# Reading a Three-Helix Binder, One Side Chain at a Time

The target is a diacylglyceryl transferase from Rhodobacterales, or possibly one domain of it. The binder is a minibinder of 88 residues, folded as three helices. All structures and outcomes here, including every effect on binding, are computed predictions; none has been measured.

Target sequence: MLDNDETDPLEIVENLAEKRDWEFNRIGDDHVAIVIEGLWRNYFMSLSKSHMADGMIKLVCTFELVAKEKYSDKLYEVLNLINQEVWIGSFSYCQEKELIMFRYGVSFTEILNPTYEQMSNLLEKSFEYCERYYPVFQMVYSGKSNVMDALDLVLGVTNGEA

Starting design: MSEKEIVEMAIKLAEALIPVLDKLEKVDFIRELSQIARENAEFSIERMKRKKREGVSEEEVERLKDTARLKLKMAEELEKLAEKIASR

In silico complex, binder last:
């Protein structure tokens, strides 16, 4: 019998994935894996609860870039610039797996769980950031000329002035 | 956000990124994005075919088809942009 209004945040995630027709798998009590067919790539989203931390919920969303020449050293500079623009979470590059990772952790109090709206916003913003920044990462990975000068100017480290 | 708005947003992002590239790099990059979107649409089509074989509802199959159509539309619009730039 349900005698409180708090819903398991991972059940909320499952419901959100169902409404979006995203394939998902619940793994035990503490993990949901989702495959999101984005406009550019498949995004592999993982949401997990920690048994050992302060009630943390962690989102990791990964995607691959199209293999070209070796430009991974410039990729770290682009990550720094993009991470100055995002309001939540951060992007990183997993060199071993050659994946871009978006990571965001939420810590909640022991008497509160994230609401449906908070979980919906978390998934939506994560997806939106992956969609928005994929072409930027791909431009750098493709080794286009002058890309770092362009990205510094376009991404607003100089506040967008020409 | 509607299908048209999503495609328009993707085109605007691509257009915002390319001004610093010379003409050939602009065309090359836009076509690369178009090909990426087309390959991604192929994954959506294969998913739709698999789900159809699994016997999911016609409504779900149609939503999966809409996803593939959106990606193909985006790839098509990106190729049109590349052709427009190349012809200048």
């Amino acid at each position: 019998m349900l005698d409180n209004d708090e819903t398991d945040p991972l059940e909320i995630v499952e419901n959100l994935a169902e409404k979006r027709d995203w394939e998902f798998n619940r793994i035990g009590d503490d993990h949901v894996a989702i495959v999101i067919e984005g406009l550019w790539r498949n995004y592999f989203m993982s949401l997990s609860k920690s048994h050992m931390a302060d009630g943390m919920i962690k989102l990791v969303c990964t995607f691959e870039l199209v293999a070209k020449e070796k430009y991974s050293d410039k990729l770290y500079e682009v990550l720094n610039l993009i991470n100055q623009e995002v309001w939540i979470g951060s992007f990183s590059y997993c060199q071993e797996k050659e994946l871009i990772m978006f990571r965001y952790g939420v810590s909640f109090t022991e008497i509160l769980n994230p609401t449906y709206e908070q979980m919906s916003n978390l998934l939506e913003k994560s997806f939106e950031y992956c969609e928005r920044y994929y072409p930027v990462f791909q431009m750098v990975y493709s080794g286009k000329s002058n890309v770092m000068d362009a990205l510094d100017l376009v991404l607003g480290v100089t506040n967008g002035e020409a | 956000m509607s299908e048209k708005e999503i495609v328009e947003m993707a085109i605007k992002l691509a257009e915002a990124l390319i001004p610093v590239l010379d003409k050939l790099e602009k065309v090359d990059f836009i076509r690369e994005l178009s090909q990426i979107a087309r390959e991604n649409a192929e994954f959506s089509i294969e998913r739709m075919k698999r789900k159809k074989r699994e016997g999911v509802s016609e409504e779900e199959v149609e939503r999966l088809k809409d996803t593939a159509r959106l990606k193909l539309k985006m790839a098509e619009e990106l190729e049109k942009l590349a052709e427009k730039i190349a012809s200048r």

In the starting model, the binder's first helix lays a greasy stripe along the target: Ile6 on Leu39, Ala10 on Trp40, Leu13 on Arg132, Leu17 on Pro135 and Val136. The second helix mixes characters. Phe29, Leu33 and Ile36 supply hydrophobic contact, Asn40 hydrogen-bonds to the target's backbone at Gly38 and Leu39, and Arg47 and Lys51 face the acidic Glu23 and Glu37. The third helix adds Met74 and Leu78 against Trp40, with Arg63 and Lys71 pairing with Asp21 and Glu37.

Each variant below carries one change and is compared with the running best, which at first is this starting design.

## Phenylalanine 29 to alanine

Phe29 sits on the second helix, with its ring against the target's Met139 and the carbon chain of Lys144. How much does the interface depend on that ring, if alanine leaves only a methyl group?

The variant is inferior by the score, and the running best stays as it is. Ala29 has no confidently modelled placement, so there are no new contacts to read. A likely reason is the loss of hydrophobic surface, since alanine is far too small to cover what phenylalanine covers.

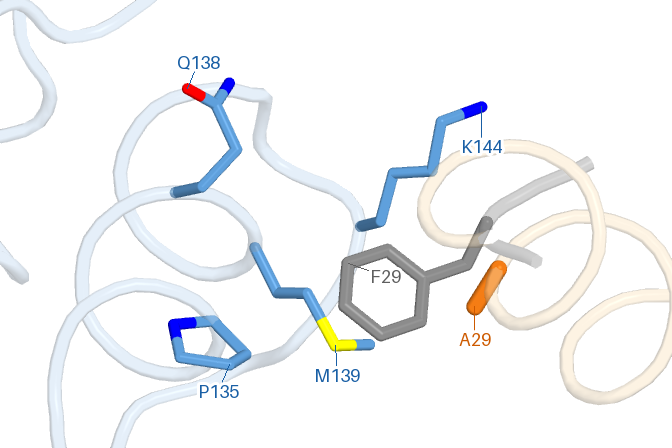
Phenylalanine 29 to alanine, shown with the target's Pro135, Gln138, Met139 and Lys144; the old side chain is gray, the new one orange and the target's residues blue. Throughout, dashed lines are the polar contacts of just the one model drawn; the text follows the consensus of the predictions, so the two can differ.

## Isoleucine 6 to valine

Near the start of the first helix, Ile6 rests on the target's Leu39. Valine is also branched and hydrophobic, but one carbon smaller. Does that carbon matter?

Hardly: predicted affinity is about the same, and the change is not carried forward. Val6 still rests on Leu39. Elsewhere, Leu17 gains Met139, Glu32 gains Gln138, and Glu39 forms a salt bridge with Arg41, while Leu13 loses Arg132, Leu33 loses Pro135, and Arg63 loses its packing on Asp21. The similar result probably reflects how alike the two side chains are.

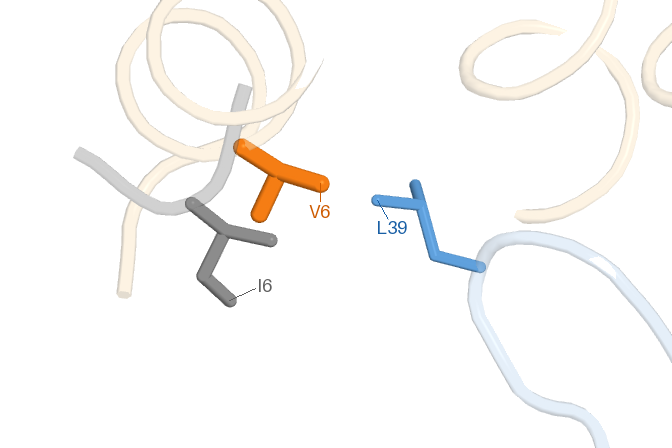
Isoleucine 6 to valine, beside the target's Leu39.

## Leucine 33 to tyrosine

Leu33 lies on the second helix, between the target's Trp40 and Pro135. Tyrosine would bring an aromatic ring to an aromatic neighbor, along with more bulk and a polar hydroxyl. Is that a good trade here?

The predicted effect is negative, and leucine stays. The model gives Tyr33 no reliable position, so the contacts cannot say what fails. Tyrosine's extra size may simply be too much for a place that leucine fills.

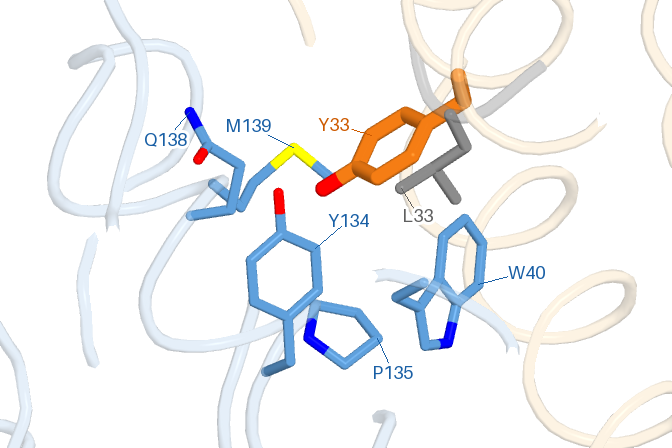
Leucine 33 to tyrosine, with the target's Trp40, Tyr134, Pro135, Gln138 and Met139.

## Leucine 17 to glutamate

In the middle of the first helix, Leu17 packs against the target's Pro135 and Val136. What happens if this hydrophobic side chain becomes an acid?

Predicted affinity falls, and the running best is unchanged. Glu17 is not placed with confidence. The plain inference is that a negative charge is a poor partner for proline and valine, which offer it no opposite charge.

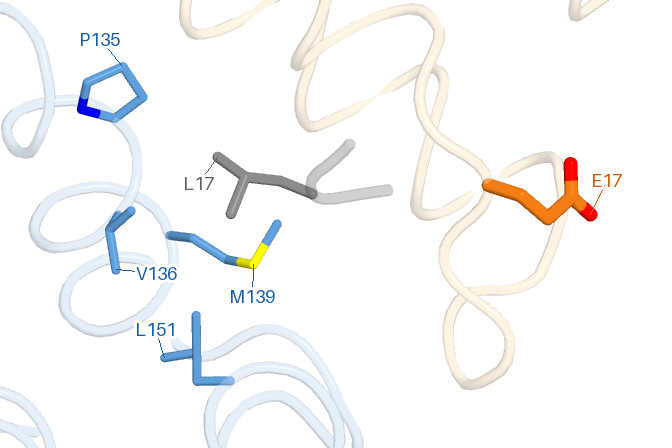
Leucine 17 to glutamate, with the variant laid onto the earlier design's pose and the target's Pro135, Val136, Met139 and Leu151 drawn.

## Phenylalanine 29 to tyrosine

Back at position 29, where phenylalanine covers the target's Met139 and Lys144, tyrosine keeps the ring that alanine gave up and adds a hydroxyl. Is the ring enough?

It is not, by the prediction: the variant is expected to reduce affinity, and Phe29 remains. Tyr29 again lacks a trustworthy pose. Because the ring is still there, the added polar group is the likelier problem, though no modelled contact confirms it.

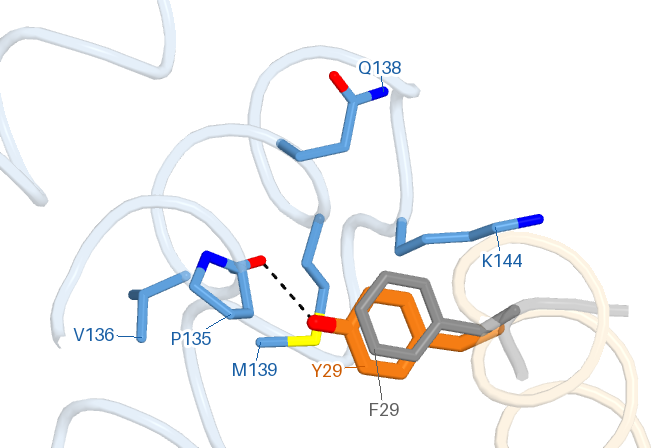
Phenylalanine 29 to tyrosine, with the target's Pro135, Val136, Gln138, Met139 and Lys144.

## Leucine 13 to tyrosine

Leu13, one turn before Leu17 on the first helix, packs only on the target's Arg132. Could a larger side chain that is both aromatic and polar find more to do?

The variant is superior by a wide margin, and it becomes the running best. Tyr13 packs on Arg132, Pro135 and Val154, and its side chain hydrogen-bonds to the backbone of Arg132. Glu25 also gains Lys144 and Phe29 gains Gln138, while Leu33 loses Pro135, and Asn40 and Leu78 lose their packing on Trp40. Tyrosine's reach and its hydroxyl probably both help, since leucine has neither.

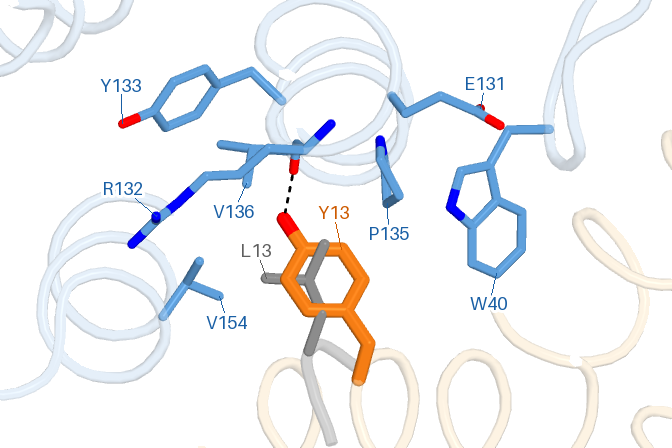
Leucine 13 to tyrosine, with the target's Trp40, Glu131, Arg132, Tyr133, Pro135, Val136 and Val154.

## Isoleucine 36 to leucine

With Tyr13 in place, Ile36 on the second helix packs on the target's Val66 and Gln138. Leucine has the same number of carbons and the same greasy character, but branches at a different point. Can the two be swapped?

Predicted affinity drops sharply, so isoleucine is kept. No confident placement emerges for Leu36. Size and polarity hardly differ, which leaves side-chain shape as a possible cause, but the contacts do not explain so large a loss.

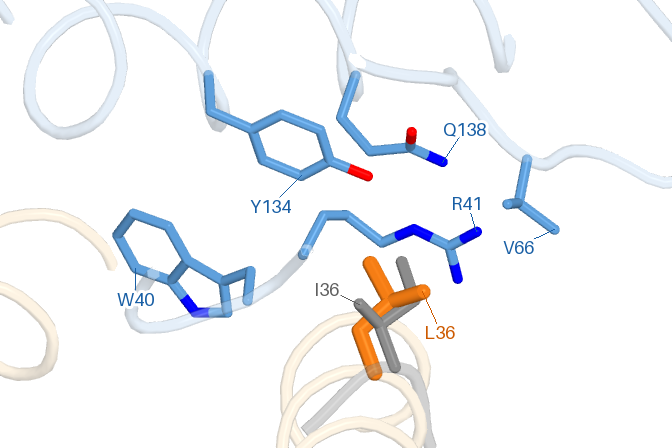
Isoleucine 36 to leucine, with the target's Trp40, Arg41, Val66, Tyr134 and Gln138.

## Phenylalanine 29 to tyrosine, with tyrosine 13 present

The same change can be asked of the new running best, where Phe29 touches the target's Gln138 as well as Met139 and Lys144. Does a polar neighbor such as Gln138 make tyrosine's hydroxyl more welcome?

The answer is a firmer no. The variant is far inferior by the score, and Phe29 stays. Tyr29 is once more without a dependable pose. As before, the hydroxyl is the suspect, because it is the only group that the change adds.

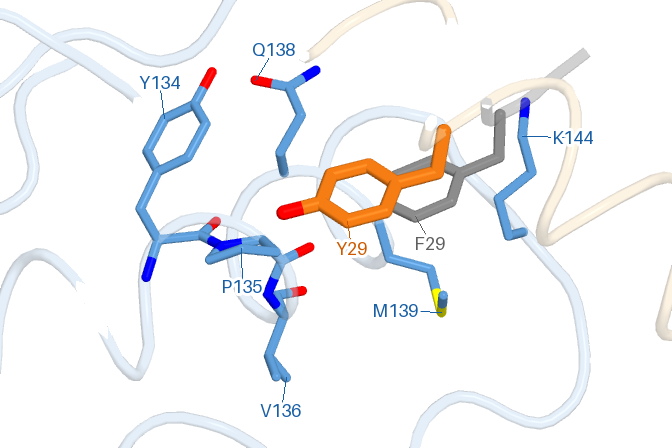
Phenylalanine 29 to tyrosine in the design with Tyr13, laid onto the earlier design's pose, with the target's Tyr134, Pro135, Val136, Gln138, Met139 and Lys144.

## Leucine 21 to glutamate

Leu21, toward the end of the first helix, makes only glancing contact with the target's Met139, Lys144 and Ser145. An acid here would have a lysine nearby. Would that charge pairing pay?

The model expects a large loss of affinity, and the change is dropped. Glu21 has no confident position, and no salt bridge with Lys144 can be claimed. Leucine's light contacts do not account for the size of the loss; swapping a hydrophobic side chain for a charged one may cost something beyond them.

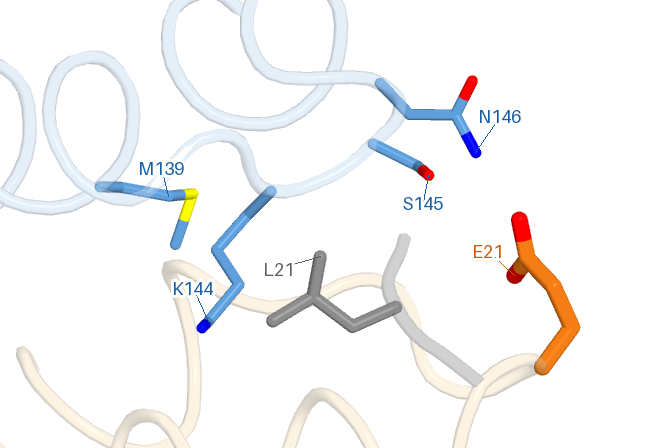
Leucine 21 to glutamate, laid onto the earlier design's pose, with the target's Met139, Lys144, Ser145 and Asn146.

## Methionine 74 to phenylalanine

On the third helix, Met74 packs on the target's Leu39 and Trp40. Phenylalanine is also hydrophobic, but swaps a flexible chain for a flat ring. Which suits this pair better?

Predicted affinity is higher with phenylalanine, and this variant becomes the running best. Phe74 packs on the same two residues. Elsewhere, Tyr13 gains Glu131 but loses Pro135, Val154 and its hydrogen bond to the backbone of Arg132; Leu17 gains Met139, and Glu32 gains a hydrogen bond to Gln138. An aromatic ring beside Trp40 is a reasonable explanation, though these other shifts may contribute.

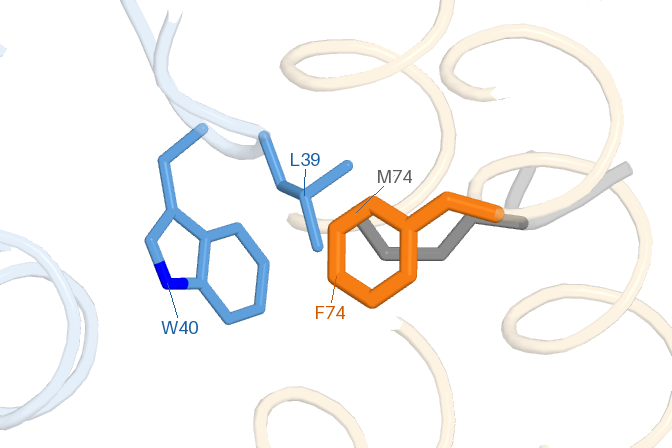
Methionine 74 to phenylalanine, with the target's Leu39 and Trp40.

## Arginine 47 to glutamate

Arg47 on the second helix forms salt bridges with the target's Glu23 and Glu37, packs on Glu23, and hydrogen-bonds through its side chain to the backbone of Asp21. What does reversing its charge do?

The predicted effect is strongly negative, and arginine stays. Glu47 keeps no lasting contact with the target, and Leu17 exchanges Pro135, Val136 and Met139 for Leu153. Charge offers a simple reading: an acid facing acids is repelled where arginine was attracted.

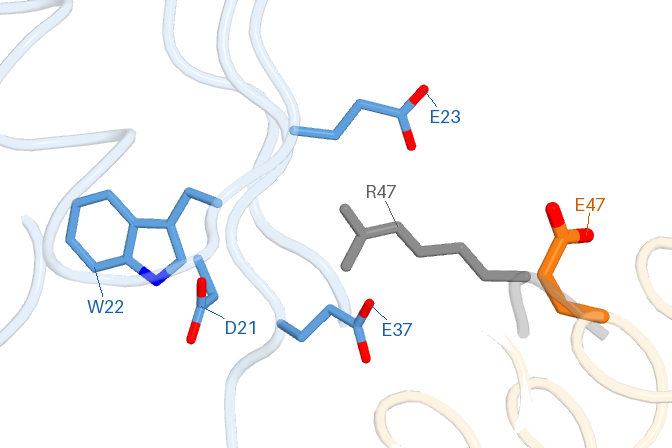
Arginine 47 to glutamate, with the target's Asp21, Trp22, Glu23 and Glu37.

## Glutamate 39 to tyrosine

Also on the second helix, Glu39 makes a salt bridge with the target's Arg41. Tyrosine gives up the charge for a large ring. Can it hold the same ground?

By the score this variant is far inferior, and Glu39 is retained. Tyr39 is not confidently posed. Losing the opposite charge to Arg41 is the likeliest cost, and the added bulk may be another.

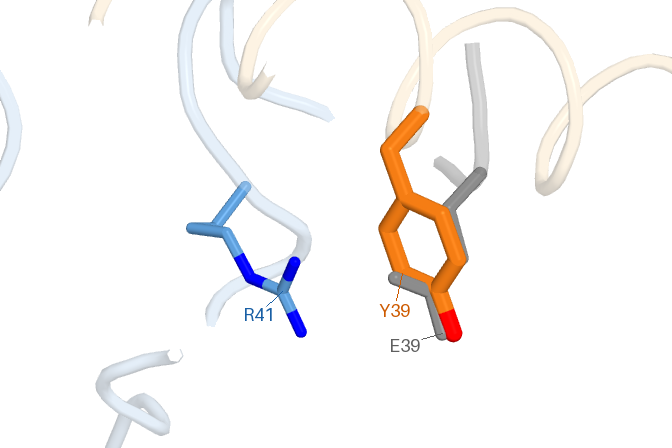
Glutamate 39 to tyrosine, with the target's Arg41.

## Leucine 17 to arginine

Leu17 now packs on the target's Pro135, Val136, Met139 and Val154. Glutamate has already been tried here, in the starting design. Does a long, positively charged side chain fare any better?

It too is expected to reduce affinity, and leucine holds its place. Arg17 does find partners, with side-chain hydrogen bonds to the backbone of Arg132 and Leu153. Tyr13 regains its hydrogen bond to the backbone of Arg132 but loses Glu131, Val20 loses Ala150, and Glu25 loses Ser145. The new hydrogen bonds apparently do not repay the lost hydrophobic packing.

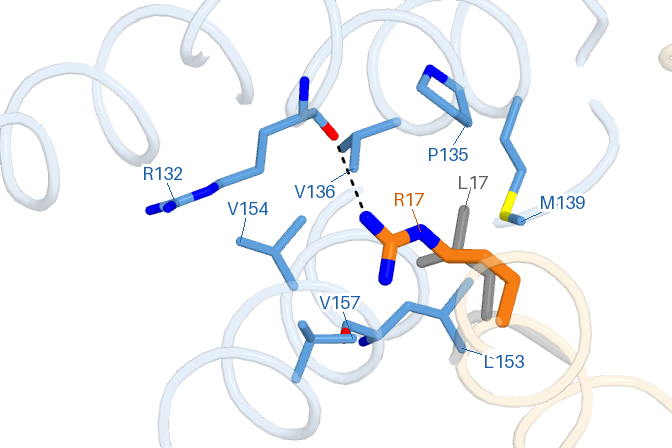
Leucine 17 to arginine, with the target's Arg132, Pro135, Val136, Met139, Leu153, Val154 and Val157.

## Asparagine 40 to threonine

Asn40 on the second helix hydrogen-bonds through its side chain to the target's backbone at Gly38, Leu39 and Asn42, and packs on Trp40 and Arg41. Threonine is polar too, but shorter and without the amide. Is any small polar side chain good enough?

Predicted affinity falls a long way, and asparagine remains. Thr40 still packs on Trp40 and Arg41, but its only backbone hydrogen bond is to Trp40. Tyr13 moves from Glu131 and Arg132 to Trp40 and Val157, Ala16 gains Gly156, and Leu17 loses Pro135. The lost amide, which can both donate and accept hydrogen bonds, is a plausible cause.

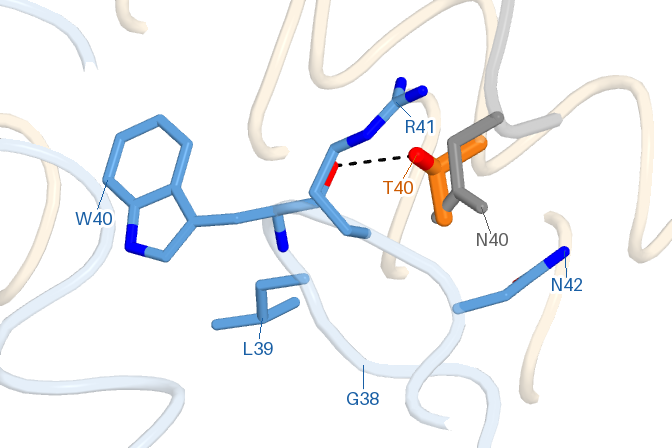
Asparagine 40 to threonine, with the target's Gly38, Leu39, Trp40, Arg41 and Asn42.

## Alanine 16 to glycine

Ala16, on the first helix, only grazes the target's Val154. Glycine removes its methyl group, and glycine generally makes helices more flexible. Is there anything to gain at so quiet a position?

There is, according to the model: predicted affinity rises, and the variant becomes the running best. Gly16 itself only grazes Gly156, but the whole pose shifts. Met1 gains Glu124 and Ile6 trades Leu39 for Phe127, while Tyr13 loses Glu131 and Leu17 loses Val136. Glu3 also comes near Glu37, a pairing of like charges that should not help. The smaller residue may make room for the shift, but the local contacts do not explain the gain.

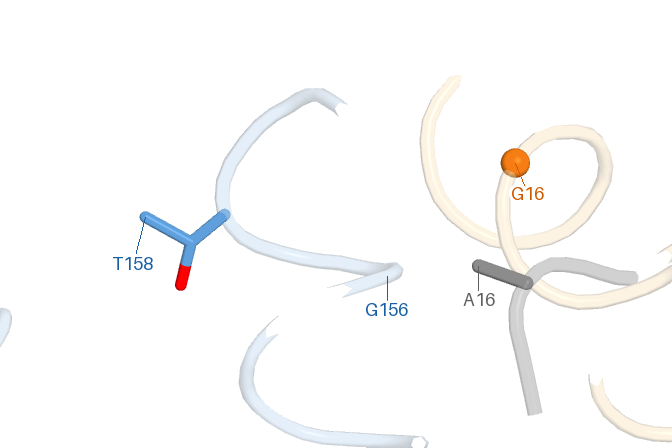
Alanine 16 to glycine, with the target's Gly156 and Thr158.

## The final design

The overall best design is therefore the start with three changes: leucine 13 to tyrosine, methionine 74 to phenylalanine, and alanine 16 to glycine. Its predicted affinity is far higher than that of the starting design.

Final design: MSEKEIVEMAIKYAEGLIPVLDKLEKVDFIRELSQIARENAEFSIERMKRKKREGVSEEEVERLKDTARLKLKFAEELEKLAEKIASR

In its confident predicted interface, Tyr13 packs on and hydrogen-bonds to the target's Glu128 and Arg132. Leu17 reaches Pro135, Leu153 and Val157, and Ile6 touches Trp22, Ile36 and Phe127. Phe74, Leu33, Ile36, Ala37, Asn40 and Leu78 all pack on Trp40.

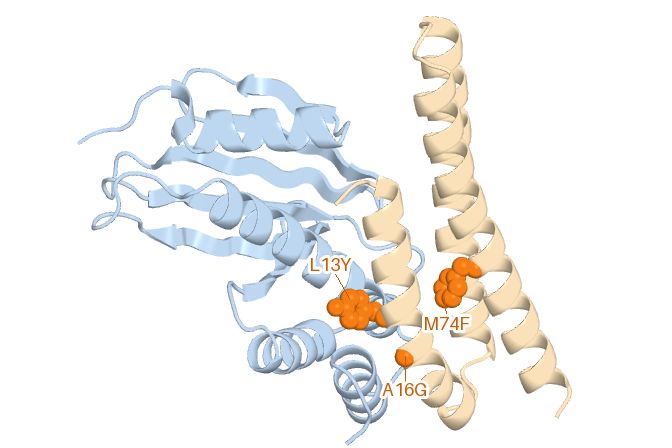
The whole final complex, with the target pale blue, the binder pale orange, and the side chains that differ from the start as orange spheres.

## What this target wants from a binder

The predictions favor a hydrophobic core around the target's Trp40 and Pro135, framed by well-matched polar contacts. At position 17 they favor leucine over either charge. At 29 they favor phenylalanine: alanine is too small, and tyrosine fails in both designs where it is tried. Leucine at 33 and isoleucine at 36 each beat the one alternative tested, and position 6 accepts isoleucine or valine about equally, at least in the starting design.

Tyrosine at 13 brings the largest single gain, beside Arg132. Phenylalanine at 74 is favored over methionine against Leu39 and Trp40.

At the polar edge, the target's Glu23 and Glu37 call for a positive side chain such as Arg47, and its Arg41 favors an acid at position 39. Asparagine at 40 suits the exposed backbone around Gly38 and Leu39 better than threonine does.

What to avoid follows: charge on the greasy face of the first helix, acids facing the target's acids, and a hydroxyl at 29. Two lessons stay open. Leucine 21 matters more than its light contacts suggest, and glycine at 16 helps through a shift of the whole pose whose cause the contacts do not reveal.